Designing an antibody Fv against ribonuclease VapC

The target was ribonuclease VapC from an Anaerolineae bacterium.

Target sequence: MTVLVDTSLLLAYAFARDSNHTAASKAVRASSGDTRIVPAPVLTELFYMVMVRLNYERAIQVFASTRAAFEIAALTESDMVRMQAIMEQYRDARFDYTDTAIMAVSERLNVTKILTFDHRDFSIFRPRHCNFLELLP

Starting Fv, numbered sequentially along each chain: VH: EVQLQQSGAELVRPGASVKLSCTTSGFLYTYNYLHWVKQRPEQGLEWIGRLETSNGETKYDPKFQGKATITVDTSSNTAYLHLSSLTSEDTAVYYCDGYIFFYPIDYWGPGTSVTVSS VL: DIVMTQSPSSLTVTTGEKVTMTCKSSQSLYDEDLEDSYLTWYQQKPGQSPKLLIYWGDVRSSGVPDRFTGSGSGTDFTLSISGVQAEDLAVYYCQNLQNGILTFGAGTKLELK

Predicted complex (target, then binder):
């Protein structure tokens, strides 16, 4: 089985002082039999947040660590077409680039499960391939 | 699930060399570092050295310089520990340990027993 | 080079007792960026590989019982076991992992009386 992982989950998992660290670690352990995929825009967002929050050296480290621990998925042209359609359909929700990338990749890969702490944003989205995305933890 | 597999027990004579292996069922670069650790009978853990998986660079504890060499075969996802000029002091269990820096991921292999006996 | 000093070398206890063991580093293990220390505790039972118990000085690994508590920062670290049980009989190692280099303490052996 395959799951997608977003930025909020990765930050909580990477930093022991994050209030969600225990929940993130538990969710990753519970998915140990699954393929865990990080869409490339998520890695970009993670890198930037660590660089701004800490420094460039730590951003390099989290980049290397995430590539080691997770499978990275690149966006396709069809993903980007779908992302724009989602942005236009859900203007009022104001989904960002990374949210829409996860949504599009979930449809392309037929993945129904997302590891995230951002349940509000993803719960608004109605995907094409299932009734709604399962959000964990 | 990624697991580390280690080669079987070795019985060798003093002065010989041995090559121990550590294989991952996933890709070798699932870990930032692959460490080798020695444990003599009824004694503690000693770090031998590490492989940085992204670039193949190695680093050793000074007391294992000239004794131990770590190599890698990326096509088979296998790291090797070469031990030379074996003596009774080299009789030990040798562990490989896969480690990722930022995430709480630290997996140990089952260990390979090496017995140096005349 | 960083030296990790554990004490005591062994403890003999009765089931249900609280035990405390210490680990001292010759240099600070504190990372100011992460606000954590590069200190790991391992449990090793006879014939088994070491098992991760505590990381960053005080964070329990997933699945580790609440009776295990890590504390300390910088150079002085403590592992406590409240209400020792038979399955806790093992050797406990502290380990520094700063800069991708592993340095182990000599271990503390926990034995049942």
């Amino acid at each position: 089985m395959t799951v997608l992982v977003d930025t909020s989950l990765l930050l909580a998992y990477a930093f022991a002082r994050d209030s969600n660290h225990t929940a993130a670690s538990k969710a990753v352990r519970a998915s140990s039999g699954d393929t865990r995929i990080v869409p490339a825009p998520v890695l970009t967002e993670l890198f930037y947040m660590v660089m701004v929050r800490l420094n460039y050296e730590r951003a390099i480290q989290v980049f290397a660590s995430t590539r080691a621990a997770f499978e990275i998925a690149a966006l396709t042209e069809s993903d980007m077409v779908r992302m724009q359609a989602i942005m236009e359909q859900y203007r009022d929700a104001r989904f960002d680039y990374t949210d829409t990338a996860i949504m599009a990749v979930s449809e392309r890969l037929n993945v129904t499960k997302i590891l995230t702490f951002d349940h509000r944003d993803f719960s608004i989205f109605r995907p094409r391939h299932c009734n709604f995305l399962e959000l964990l933890p | 699930e990624v697991q580390l597999q280690q080669s079987g027990a070795e019985l060798v004579r003093p002065g010989a060399s041995v090559k121990l292996s550590c294989t991952t069922s996933g890709f070798l670069y699932t870990y930032n570092y692959l460490h080798w650790v020695k444990q003599r009978p009824e004694q503690g853990l000693e770090w031998i050295g590490r492989l940085e998986t992204s670039n193949g660079e190695t680093k050793y504890d000074p007391k294992f310089q000239g004794k131990a060499t770590i190599t890698v075969d990326t096509s088979s996802n296998t790291a090797y520990l070469h031990l030379s000029s074996l003596t009774s002091e080299d009789t030990a269990v040798y562990y490989c340990d896969g480690y990722i820096f930022f995430y709480p991921i630290d997996y140990w292999g089952p260990g390979t027993s090496v017995t140096v006996s005349s | 080079d960083i030296v990790m000093t554990q004490s005591p070398s062994s403890l003999t206890v009765t089931t249900g007792e609280k035990v405390t063991m210490t680990c001292k580093s010759s240099q600070s293990l504190y990372d100011e960026d992460l606000e954590d220390s590069y200190l790991t505790w391992y449990q090793q039972k006879p014939g088994q590989s070491p098992k991760l118990l505590i990381y960053w000085g005080d964070v329990r690994s997933s699945g580790v019982p609440d009776r295990f508590t890590g504390s300390g920062s910088g150079t002085d670290f403590t592992l406590s076991i409240s209400g020792v049980q038979a399955e806790d009989l093992a050797v406990y190692y502290c380990q520094n992992l700063q800069n991708g280099i592993l340095t182990f303490g000599a271990g503390t052996k926990l034995e049942l009386k």

All structures and binding effects described here were predicted computationally, not measured.

Round 1 changed VH Phe101 to Tyr and VH Tyr103 to Phe, both in CDR-H3. The first had packed against target Gln61 (residues without a VH or VL label are the target's). The second had contacted Tyr13, Ala14, Ser65, Ala69 and Phe70 and hydrogen-bonded to Thr66. The predicted effect was strongly negative. No reliable pose emerged to explain why moving a hydroxyl between rings mattered.

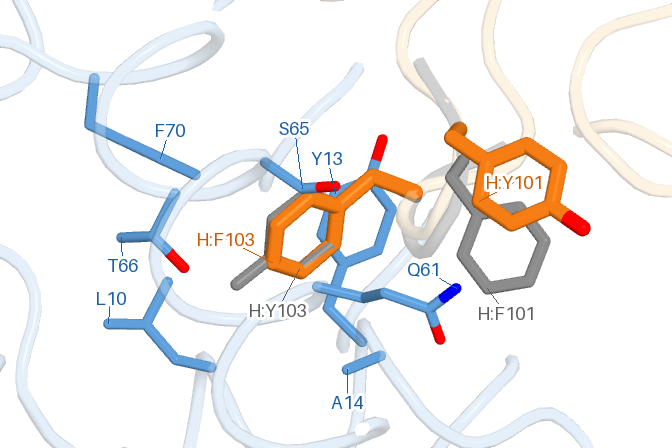
VH positions 101 and 103 near Gln61 and Thr66, with old side chains gray, new ones orange and target residues blue. Dashes in these pictures mark polar contacts in a single prediction; some don't hold up in repeat predictions, and the text doesn't count them.

Round 2 combined VH Tyr29 to Leu, VH Tyr103 to Lys, VH Pro104 to Glu and VL Tyr55 to Leu. VH Tyr29 had grazed Ala68, VH Pro104 had touched Tyr13 and His21, and VL Tyr55 had hydrogen-bonded to His21. A large predicted loss followed, with no dependable pose. Charges may have suited the largely nonpolar site around VH Tyr103 poorly.

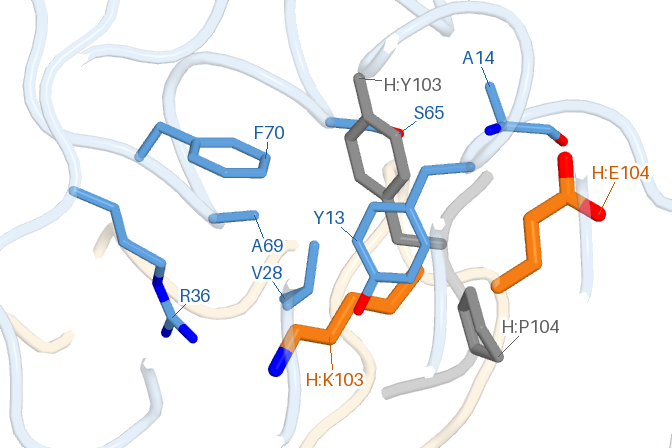
VH Tyr103 to Lys and VH Pro104 to Glu near Tyr13, overlaid on the earlier pose.

Round 3 changed VL Asp33 and VL Leu34, in CDR-L1, to Ser. The aspartate had bonded to Asn55 and formed a salt bridge with Arg58, while the leucine had rested on Phe15. This was computed to be highly unfavorable. The placement was uncertain, but serine could presumably replace neither the charge nor the hydrophobic bulk.

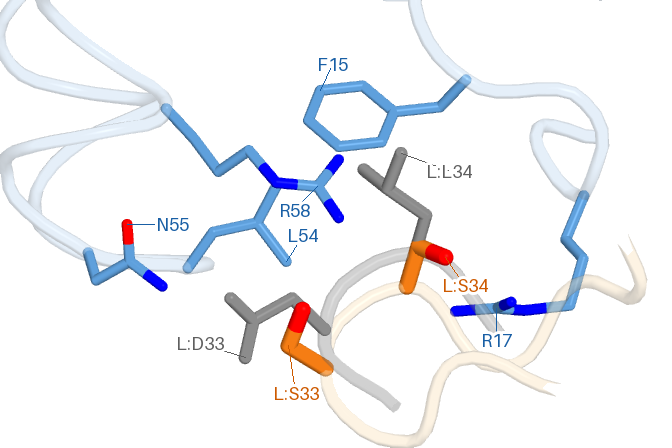
VL Asp33 to Ser and VL Leu34 to Ser near Arg58 and Phe15.

Round 4 paired VL Asp33 to His, at the Arg58 contact, with VL Ser62 to Gly, where the backbone had bonded to Arg29. The predicted loss was large, and the pose unresolved. Losing the negative charge beside Arg58 was again a plausible cause.

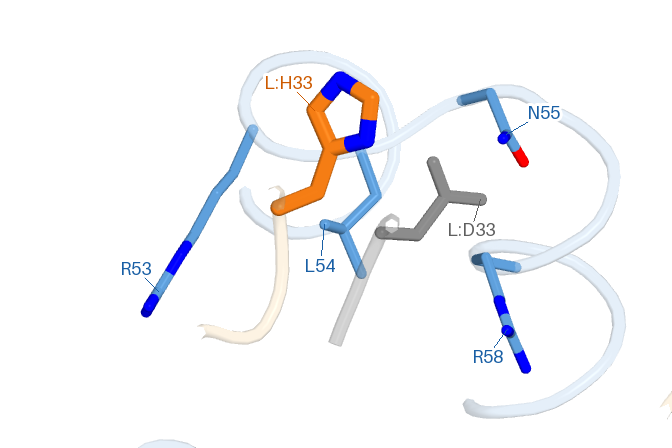
VL Asp33 to His near Asn55 and Arg58.

Round 5 tried VH Tyr103 to Asn, VL Asp33 to Ser and VL Asp36 to Asn. Besides the contacts already described, this involved the salt bridge from VL Asp36 to Arg17. The predicted effect was sharply negative, without a credible pose. Removing a ring and two charges together left the cause ambiguous.

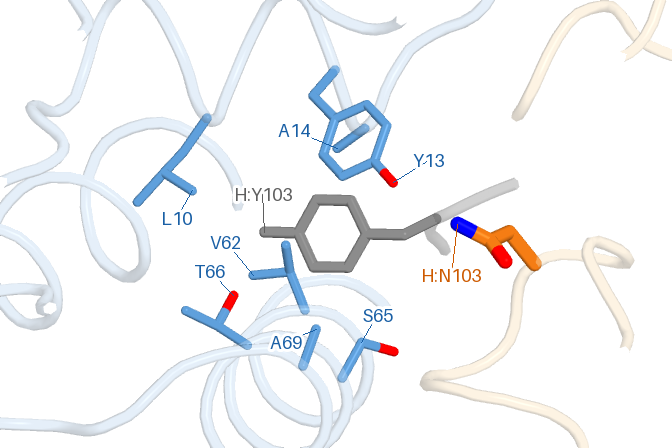
VH Tyr103 to Asn near Tyr13 and Thr66, overlaid on the earlier pose.

Round 6 made VH Phe102 to Pro, VH Pro104 to Arg and VL Asp36 to Ser, the latter two facing Tyr13 and Arg17 respectively. VH Phe102 had covered Ala14, Phe15, Arg58, Gln61 and Val62, with a backbone bond to Ser65. The set was computed to be very unfavorable. No trustworthy pose was found, though relocating a proline could have distorted CDR-H3.

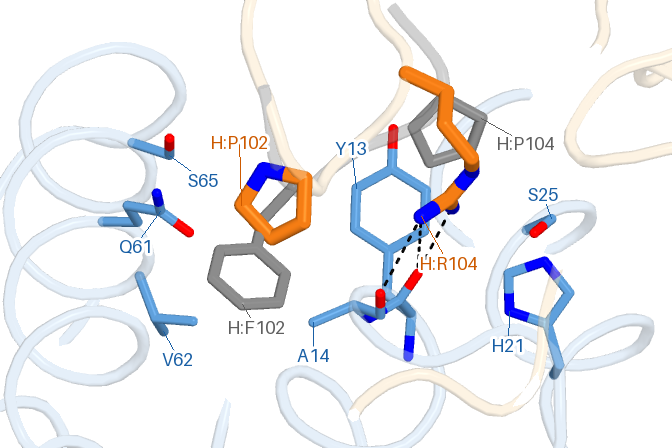
VH Phe102 to Pro and VH Pro104 to Arg near Val62 and Tyr13.

Round 7 changed VH Ile100 to Val and VH Tyr103 to Asp. Both had touched Ser65 and Ala69, and the isoleucine also Ala68. The result was a large predicted loss with no settled pose, perhaps because burying a carboxylate is costly.

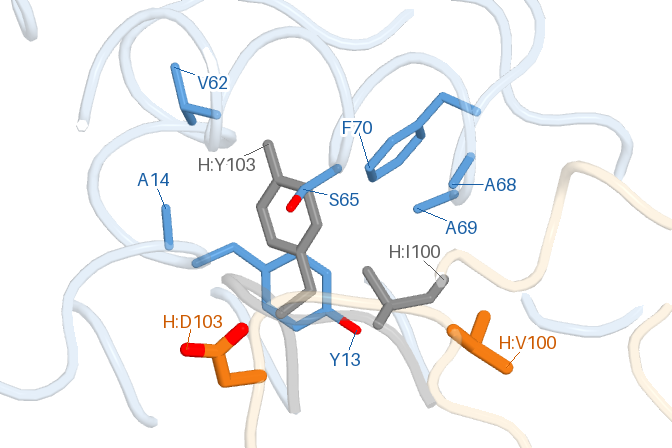
VH Ile100 to Val and VH Tyr103 to Asp near Ser65 and Ala69, overlaid on the earlier pose.

Round 8, still from the starting design, combined VH Leu28 to Asn, VH Tyr103 to Phe, VL Val59 to Ile and VL Ser61 to Tyr. Apart from VH Tyr103, only VL Val59 had consistently neared the target, brushing Ala16, Arg17 and His21. The predicted effect was positive, and all four mutations entered the running best. VH Phe103 kept the packing without the Thr66 bond, suggesting that the hydroxyl was dispensable here. VL Ile59 packed against Ala16 and His21, and VH Thr30 gained a backbone bond to Ala68. No single mutation could be credited.

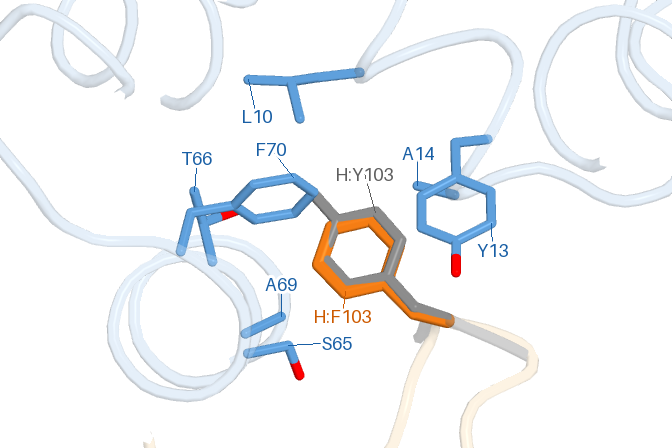
VH Tyr103 to Phe near Tyr13, Thr66 and Phe70.

Round 9 tested VH Phe101 to Pro and VH Pro104 to Gly. The former had touched Gln61 and bonded through its backbone to Ser65, and the latter had contacted Tyr13 and His21. This was computed to be unfavorable. The glycine made no stable contact, and the proline kept Gln61 but lost the Ser65 bond, possibly because proline has no backbone NH.

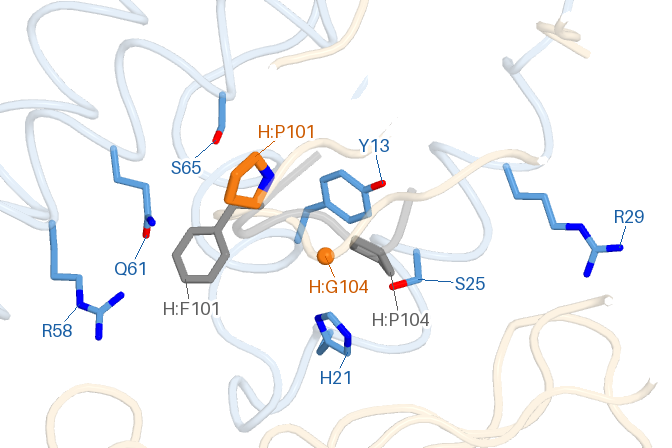
VH Phe101 to Pro and VH Pro104 to Gly near Gln61 and Tyr13.

Round 10 introduced VH Ile100 to Arg, beside Ser65, Ala68 and Ala69, and VL Asp58 to Ala, at a salt bridge with Arg17. The predicted loss was large. The arginine retained only Ser65, the salt bridge vanished, and VH Thr30 lost its bond. Poorer fit against the target helix and weaker charge pairing may both have contributed.

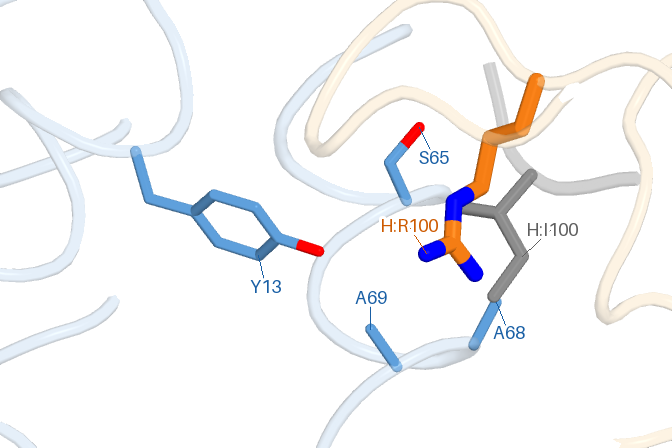
VH Ile100 to Arg near Ser65, Ala68 and Ala69.

Round 11 made VH Tyr29 to Phe, VH Pro104 to Gly and VL Asp36 to Ile. In the running best, the tyrosine had bonded to the Arg36 backbone and touched Ala69 and Phe70; the others had contacted Tyr13 and His21, and Arg17, respectively. The predicted effect was neutral, and nothing was retained. Those contacts largely disappeared, while VL Trp56 gained His21 and VL Ser62 bonded to Arg29. The lost contacts were apparently minor or compensated.

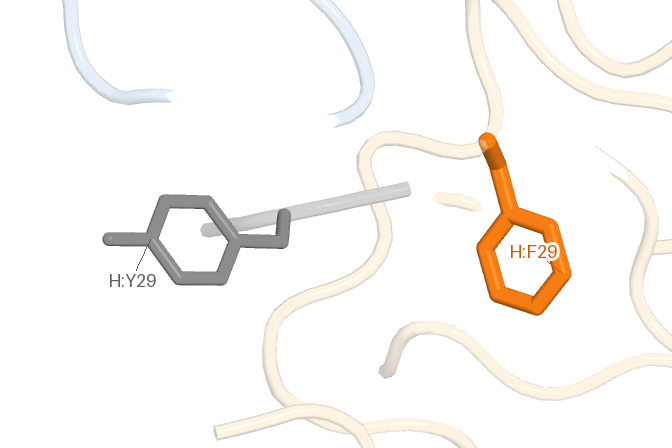
VH Tyr29 to Phe, with the old binder overlaid on the new pose and no target residue near enough to draw.

Round 12 paired VH Ile105 to Glu with VL Asp36 to Ile. The old residues had packed on Tyr13 and paired with Arg17, respectively. A predicted gain made this the running best. VH Glu105 hydrogen-bonded to Tyr13 and formed a salt bridge with Arg36, while VL Glu35 picked up Arg17. Since VL Ile36 also appeared in the neutral set, the glutamate was the likelier contributor, though it was never tested alone.

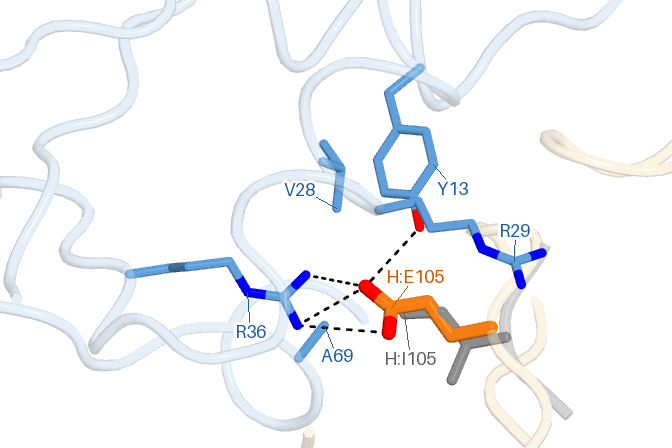
VH Ile105 to Glu near Tyr13 and Arg36.

Round 13 tried VH Tyr29 to Leu, VH Phe103 to Trp and VL Ile36 to Val. The phenylalanine had filled the site between Tyr13 and Phe70, while the others had only skimmed the target. This was computed to be strongly unfavorable. Tryptophan reached further, to Leu10, Leu46 and Val62, but VH Ile100 lost Ser65 and Ala68. The larger ring may have displaced its own loop.

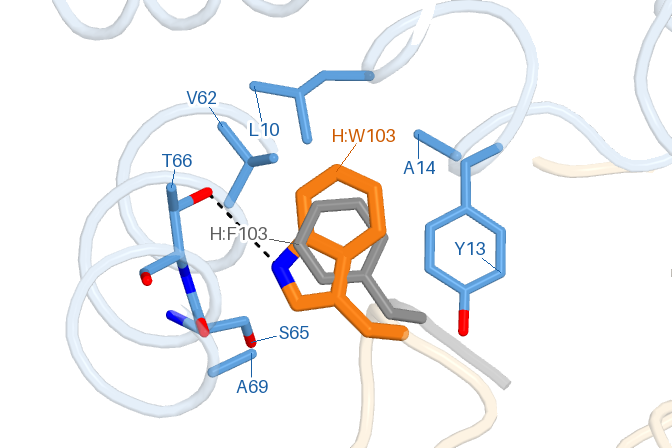
VH Phe103 to Trp near Leu10, Tyr13 and Val62.

Round 14 combined VH Tyr29 to Arg, VH Phe102 to Leu and VL Tyr55 to Gly. These had, in order, grazed Ala68, spanned Ala14, Arg58, Gln61 and Val62, and bonded to His21. The predicted effect was negative. Leucine kept only Val62, and glycine lost His21. The arginine bonded to the Ser32 and Asp34 backbones but approached Arg36, so repulsion may have compounded the lost packing.

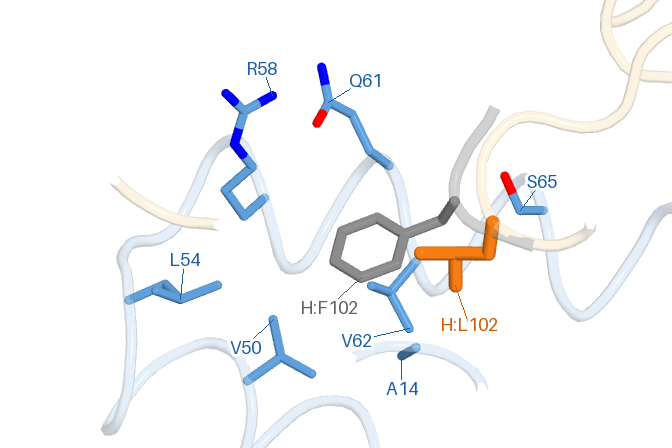
VH Phe102 to Leu near Arg58, Gln61 and Val62.

Round 15 made VH Tyr29 to Trp, VH Phe102 to Gln, VH Pro104 to Thr and VL Ser62 to Trp. The old residues had lain near Ala68, Val62, Tyr13 and Arg29, respectively. A large predicted loss resulted. Glutamine bonded to the Ala14 backbone but lost Arg58 and Gln61, and VH positions 29 and 104 made no lasting contact. VL Trp62 touched Lys26 and Arg29 without the former backbone bond. The new contacts apparently could not repay those lost.

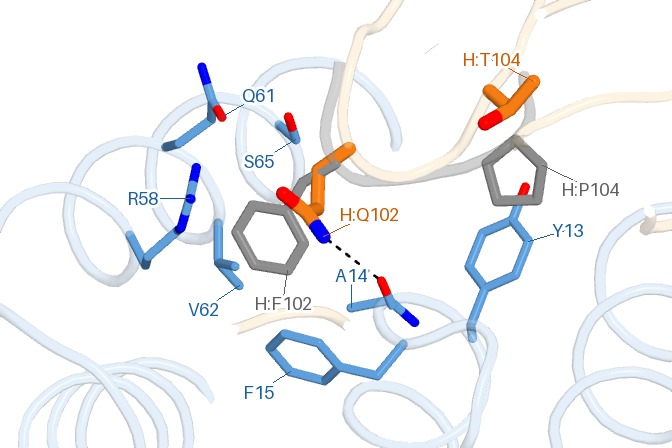
VH Phe102 to Gln and VH Pro104 to Thr near Ala14 and Tyr13.

Round 16 tested VH Tyr29 to Arg, VH Phe103 to Ser and VL Tyr38 to Arg. The tyrosines had lightly touched Ala68 and Arg58, while the phenylalanine had sat between Tyr13 and Phe70. The predicted effect was strongly negative. Serine kept only Tyr13, and VL Arg38 lay near Arg58, suggesting an emptied pocket and charge repulsion.

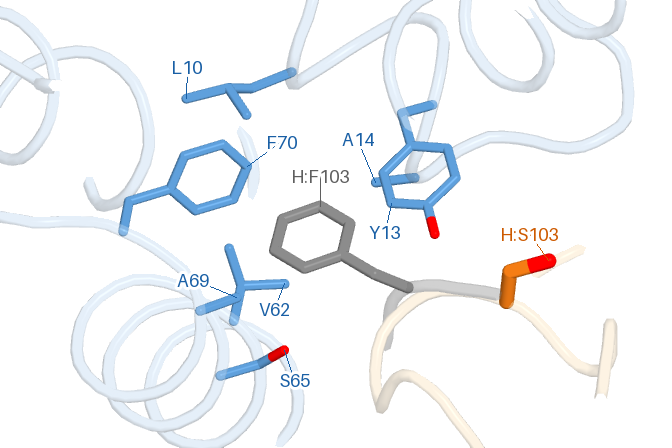
VH Phe103 to Ser near Tyr13, Ala69 and Phe70.

Round 17 introduced VH Phe101 to Tyr, VH Phe102 to Met and VL Glu32 to Ser. The first had touched Gln61, the second Ala14, Arg58, Gln61 and Val62, and the third nothing consistently. This was computed to be favorable and became the running best. Tyrosine added Ala64. Methionine lost Ala14 but kept the rest, including the Ser65 backbone bond, perhaps because its flexible, nonpolar chain fitted where leucine and glutamine had not. Both mutations from round 1 were now present, suggesting that their effects depended on context.

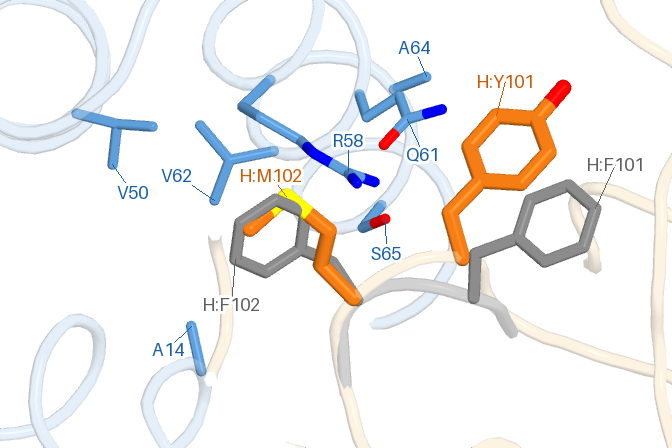
VH Phe101 to Tyr and VH Phe102 to Met near Gln61, Val62 and Ala64.

The round 17 design, carrying the mutations of rounds 8, 12 and 17, was the overall best, with a confidently modelled interface and a large predicted gain over the start.

Final sequences: VH: EVQLQQSGAELVRPGASVKLSCTTSGFNYTYNYLHWVKQRPEQGLEWIGRLETSNGETKYDPKFQGKATITVDTSSNTAYLHLSSLTSEDTAVYYCDGYIYMFPEDYWGPGTSVTVSS VL: DIVMTQSPSSLTVTTGEKVTMTCKSSQSLYDSDLEISYLTWYQQKPGQSPKLLIYWGDIRYSGVPDRFTGSGSGTDFTLSISGVQAEDLAVYYCQNLQNGILTFGAGTKLELK

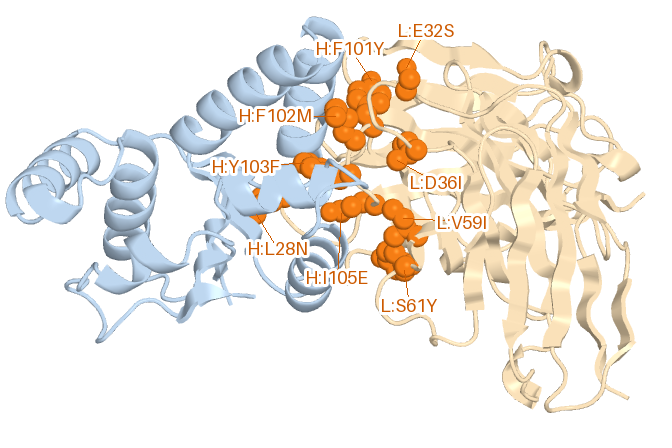
The final complex, with the target pale blue, the binder pale orange and mutated side chains as orange spheres.

The predictions favored a largely hydrophobic CDR-H3 against the target's helices: Ile at VH 100, an aromatic at VH 101, Met or Phe at VH 102, and Phe at VH 103. Around this core they favored acidic partners for arginines: VH Glu105 for Arg36, VL Asp31 and VL Asp33 for Arg58, and VL Asp58 for Arg17, although VL Asp36 was replaceable. VL Leu34 on Phe15, and VL Tyr55 and VL Ile59 on His21, supplied further packing. Because mutations always came in groups, each preference remained an inference. The predictions argued against small, charged or oversized residues at VH 103, proline at VH 101 or 102, and positive charges beside the target's arginines.